# Designing a minibinder against a nuclear transport factor 2 family protein

The target is a nuclear transport factor 2 family protein from Sphingomonadales.

Target sequence: MKYALPFILAPFALGACQSVPDPSSASFRETLDRHMAAIQSRDYQGIVDTITRGDRLILIFPNGERYDTREQFLAFHREWFADPAWVMVLEPVRVREGRDYGYALYRTSYDADGAGPTPGRSAYLSLGFQLEDGQWRLVHDQNTRIETATD

Starting binder: MTLEELKKIKTLDEVEEFLRDEDNIDNVVVDEFEDENGKVKEYIFVFVFRDEDGTDYFVFIYVVNGKVKQLTIKEL

Every structure and binding outcome here is a prediction from a modeled interface, not a measurement.

## The binder's last strand and central sheet

Trial 1 makes F49W and K74A. Binder F49 has no steady target contact, while K74 lies against target I58 and V139. The pair is predicted to boost binding greatly, and this design becomes the parent, the basis for further changes. W49 also stays off the target, and A74 only grazes target I58, R66 and H140. Removing a positive charge near target R56 and R66 may help, but neither change is tested alone.

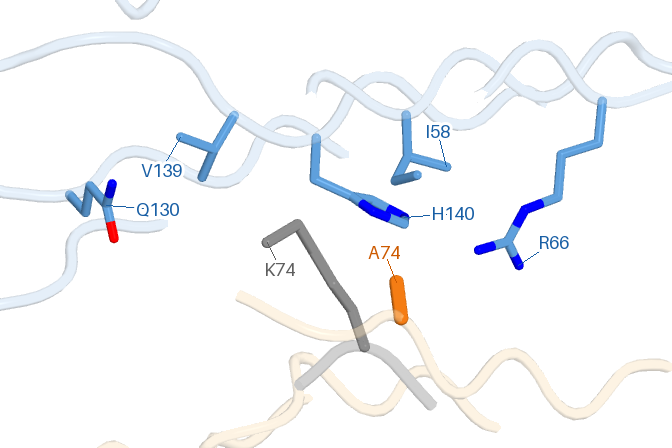
K74A beside target I58, R66, V139 and H140, with the old side chain gray, the new one orange and target residues blue. Throughout, dashed lines are the polar contacts of just the one model drawn; the text goes by what most predictions agree on, which may be fewer bonds.

Trial 2 tries V46M and F60N. V46 touches target Y103, and F60 covers target S126, Q142 and T144. Predicted binding is essentially unchanged, so the parent stays. M46 reaches target S126, and N60 hydrogen-bonds to it. These additions may offset the loss of the aromatic ring.

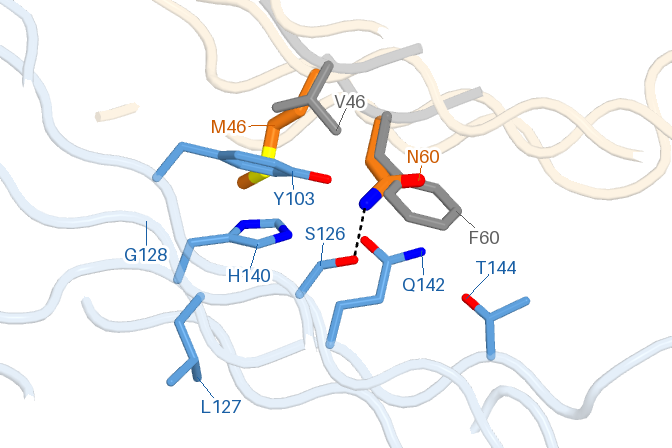
F60N and V46M near target Y103, S126, Q142 and T144.

## Both flanks of the binder's sheet

Trial 3 combines N27M, V29F, E42Q and A74G. N27 hydrogen-bonds to the target Y101 backbone and E42 to target Y124; V29 meets target R94, R96 and Y103, while A74 makes little contact. The variant ranks lower. Both hydrogen bonds disappear, although Q42 finds the target E147 backbone. Binder V28 also loses its backbone bond to target R96, perhaps because bulky F29 displaces the strand.

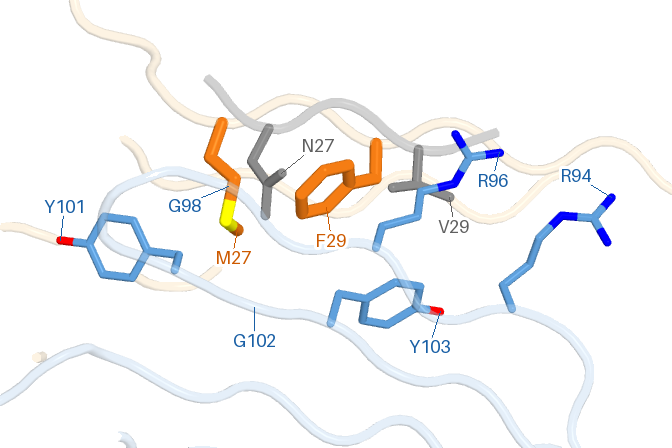
V29F and N27M near target R94, R96, Y101 and Y103.

Trial 4 makes F33I, V46A, Q70R and E75D. F33 rests on target V93 and Y124, and V46 on target Y103. Q70 hydrogen-bonds to target Q142 and T144, and E75 pairs with target R56. The result is a predicted loss. D75 keeps the salt bridge, but I33 misses target V93 and R70 forms neither hydrogen bond. Thinner packing and lost polar contacts may both matter.

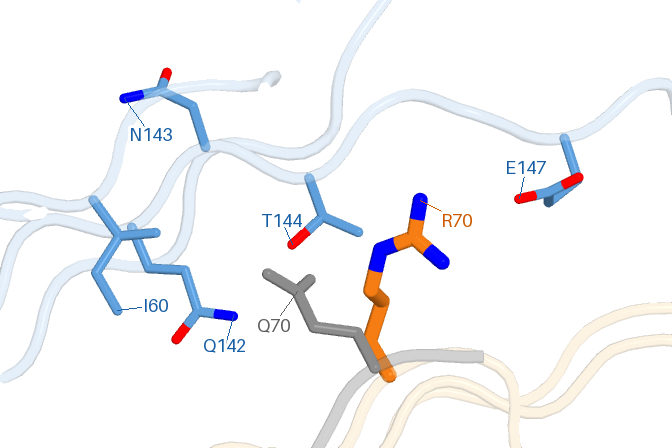
Q70R beside target Q142 and T144.

Trial 5 introduces D31Y, E42Y, Q70S and E75D. D31 and E75 form salt bridges with target R94 and R56, respectively; E42 bonds to target Y124, and Q70 to target Q142 and T144. This design ranks far lower. Y31 gains packing but gives up its salt bridge, while Y42 and S70 largely disengage. The new packing apparently cannot repay these losses.

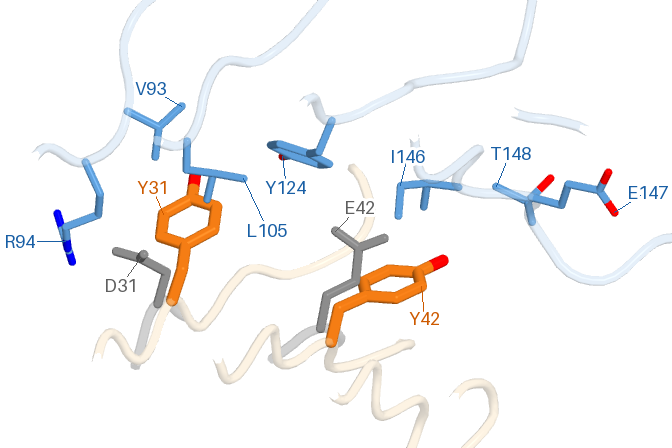
D31Y and E42Y among target R94, L105, Y124 and E147.

Trial 6 tests N27L, E42G, V46K and V48P. In order, the original residues contact target Y101, Y124, Y103 and Y101. The set is predicted to diminish binding sharply. K46 hydrogen-bonds to target S126 and the target A104 backbone, but G42 loses contact. Glycine is flexible and proline lacks a backbone NH, so both may weaken the binder's third strand.

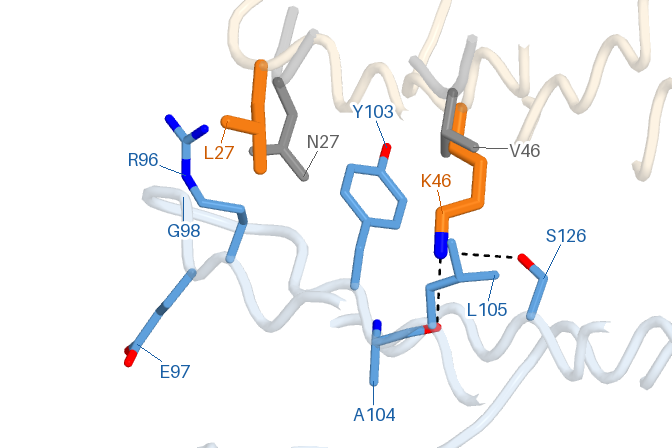
N27L and V46K near target Y103, A104 and S126.

Trial 7 pairs V29K with L76F. V29 lies against target R94, R96 and Y103, and L76 against target Y101 and V139. A large predicted loss follows. The complex cannot be modeled reliably, so the new contacts are unknown. Repulsion between K29 and the target arginines is plausible, as is crowding by F76.

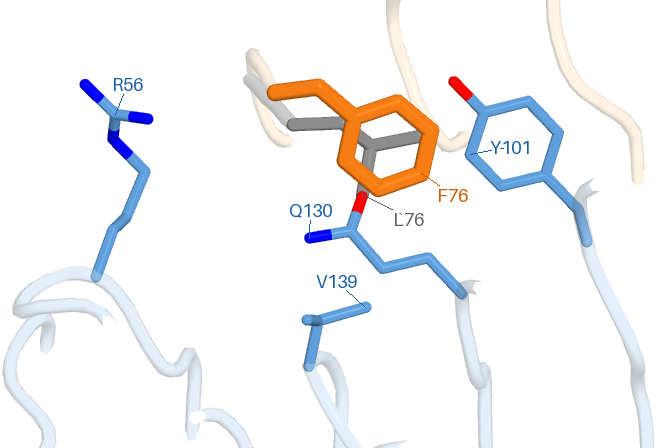
L76F overlaid on the parent's pose, near target Y101 and V139.

Trial 8 makes N27S, V29L, D31P and V46M. N27 bonds to the target Y101 backbone, V29 touches target R94, R96 and Y103, D31 pairs with target R94, and V46 meets target Y103. The variant ranks higher and becomes the parent. L29 adds target V95, P31 and M46 touch target L105, and the backbones of S27 and V48 hydrogen-bond to target Y103. A closer fit seems to outweigh the lost salt bridge, though no single change can claim the gain.

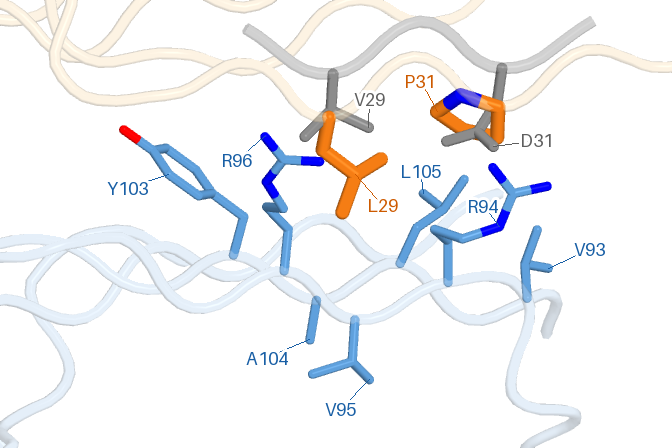
V29L and D31P beside target R94, V95, Y103 and L105.

Trial 9 revisits those positions with S27L, L29M, P31D and M46K, replacing residues that together contact target R94 to R96, Y103, L105 and S126. These changes are predicted to diminish binding. The salt bridge to target R94 returns, but M29 misses target V95 and K46 misses target L105. Placing lysine's charge in this largely nonpolar patch may cost more than its new hydrogen bonds return.

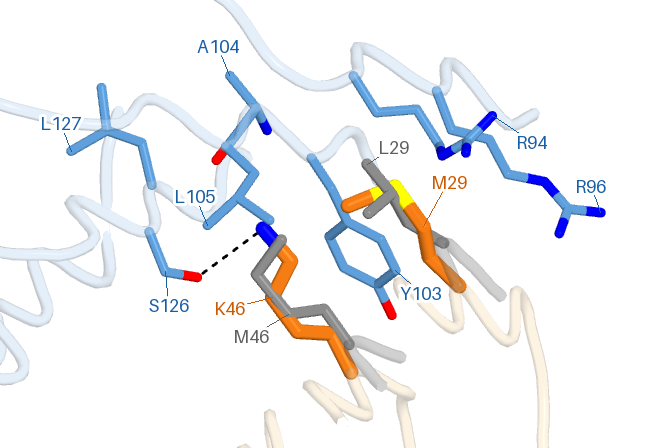
L29M and M46K among target R94, Y103, L105 and S126.

## Around the target's tyrosines

Trial 10 tries F33D and V48I. F33 spans target V93, L105, R107 and Y124, while V48 touches target Y101 and Y103. The predicted loss is large. The binder shifts, and D33 has no lasting contact, whereas I48 keeps valine's partners. This suggests that the missing ring matters, without clearing V48I.

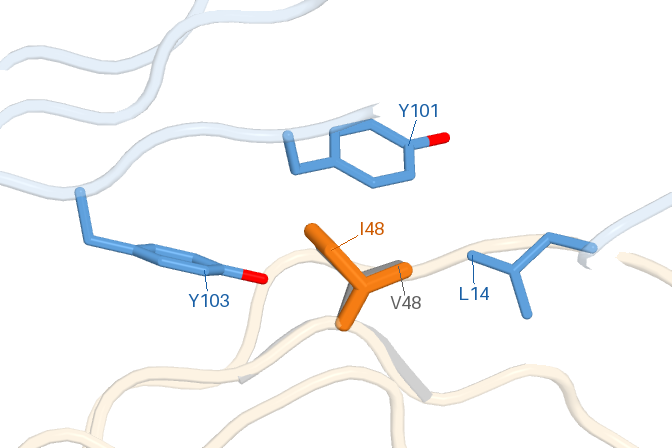
V48I near target Y101 and Y103, with the parent overlaid on the variant's pose.

Trial 11 makes L29A and I44Q. L29 covers target R94 to R96 and Y103, and I44 sits against target L105 and Y124. The design ranks far lower. No dependable binding arrangement emerges. Shrinking one hydrophobic side chain and making another polar probably strips away important packing.

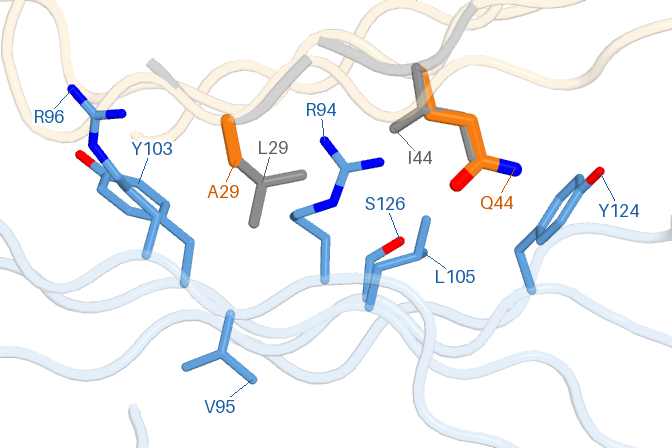
L29A and I44Q overlaid on the parent's pose, near target V95, Y103, L105 and Y124.

Trial 12 combines E42H, F47G, A74K and E75D. E42 hydrogen-bonds to target Y124, while the others only brush the target. Predicted binding diminishes greatly. H42 retains that bond and D75 pairs with target R56, but K74 brings positive charge close to target R56 and R66. Repulsion may contribute, along with a binder sheet loosened by G47.

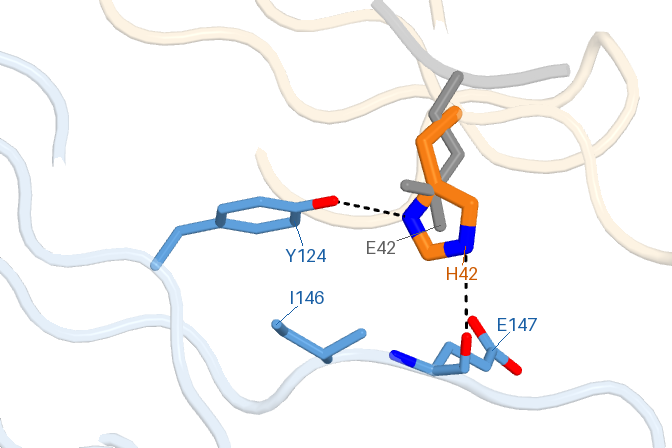
E42H beside target Y124, I146 and E147.

## The rim of the interface

Trial 13 introduces D26N, I44L, V48M and V64R. D26 touches target Y101 near the like-charged target D100. I44 meets target L105 and Y124, V48 target Y101 and Y103, and V64 target E147. The outcome is a large predicted loss. L44 keeps the same partners, but the M48 side chain leaves target Y103 and R64 leaves target E147. Lost packing may outweigh any charge relief from N26.

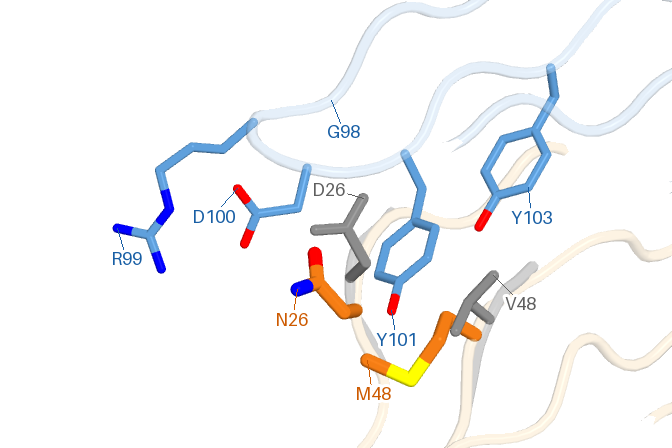
D26N and V48M near target D100, Y101 and Y103.

Trial 14 pairs S27L with E75D. The S27 backbone bonds to target Y103, and E75 skims target R56. The variant ranks far below the parent. L27 trades its hydrogen bond for packing, D75 gains a salt bridge, and binder L29 loses target V95 and Y103. A larger residue at 27 may unseat the first strand.

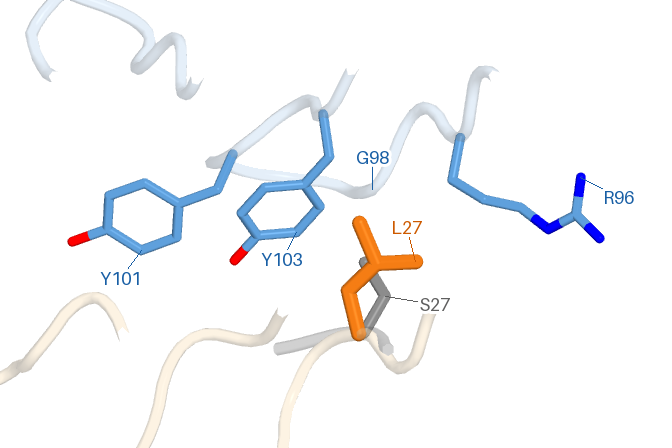
S27L beside target R96, Y101 and Y103.

Trial 15 makes A74G and E75D. A74 lightly touches target I58, R66 and H140, as E75 does target R56. Together the changes are predicted to diminish binding greatly. The binder cannot be placed with confidence, and the parent's sparse contacts here do not explain why.

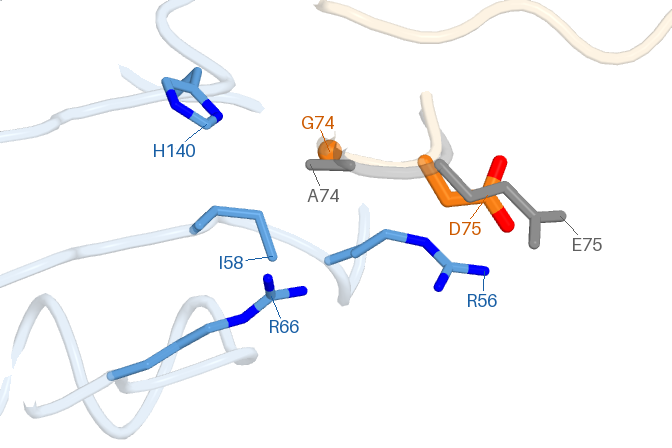
E75D and A74G overlaid on the parent's pose, near target R56, I58, R66 and H140.

Trial 16 tests V48R and V64Y. V48 rests on target Y101 and Y103, and V64 on target E147. This design ranks much lower. Y64 keeps that contact, while R48 exchanges tyrosine packing for a salt bridge to target D100. Binder D26, S27 and L29 also lose contacts, suggesting that compact valine suits its neighbors better.

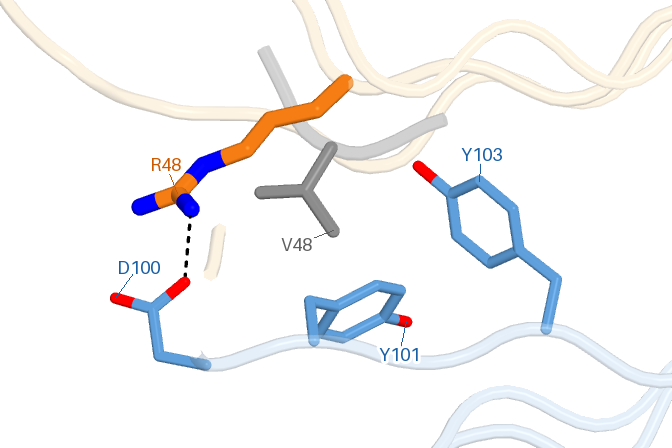
V48R near target D100, Y101 and Y103.

Trial 17 tries F33Y and E42R. F33 contacts target V93, L105, R107 and Y124, and E42 bonds to target Y124. A predicted loss results. Y33 no longer reaches target L105 or R107, and R42 hydrogen-bonds to the target E147 backbone instead. Either the added hydroxyl or the reversed charge could disturb the fit.

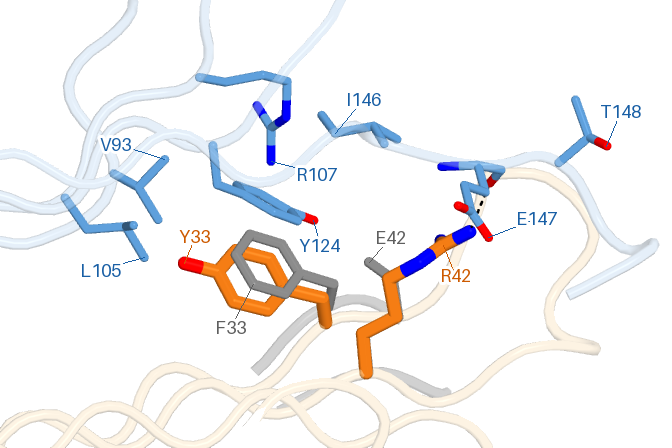
F33Y and E42R among target L105, R107, Y124 and E147.

## The interface as a whole

The best design comes from trial 8 and ranks far higher than the start. It carries N27S, V29L, D31P, V46M, F49W and K74A.

Final binder: MTLEELKKIKTLDEVEEFLRDEDNIDSVLVPEFEDENGKVKEYIFMFVWRDEDGTDYFVFIYVVNGKVKQLTIAEL

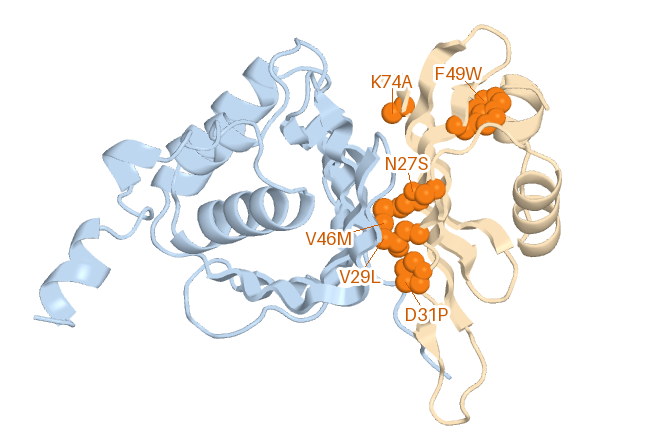
The final complex, with the target pale blue, the binder pale orange and side chains that differ from the start as orange spheres.

The predictions favor a hydrophobic sheet face against the target's strands. Binder L29, P31, I44 and M46 supply nonpolar packing around target V95, Y103, L105 and Y124. Phenylalanine is favored at binder position 33 and compact valine at 48. Binder F58, F60 and Y62 extend the aromatic surface toward target H140, Q142 and T144, although the need for these rings is little tested.

Around that face, the favored binder has small residues at 27 and 74, serine and alanine, and keeps hydrogen bonds from E42, Q70 and T72 to target Y124, T144 and Q142, respectively.

The predictions disfavor lysine near target arginines at binder positions 29 and 74, charge at 33, 46 or 48, and new glycines in the strands. Every design with L27, D75 or a replacement for E42 ranks lower than its parent. Because the changes come in groups, these preferences are inferences, but they point toward preserving close packing over adding salt bridges.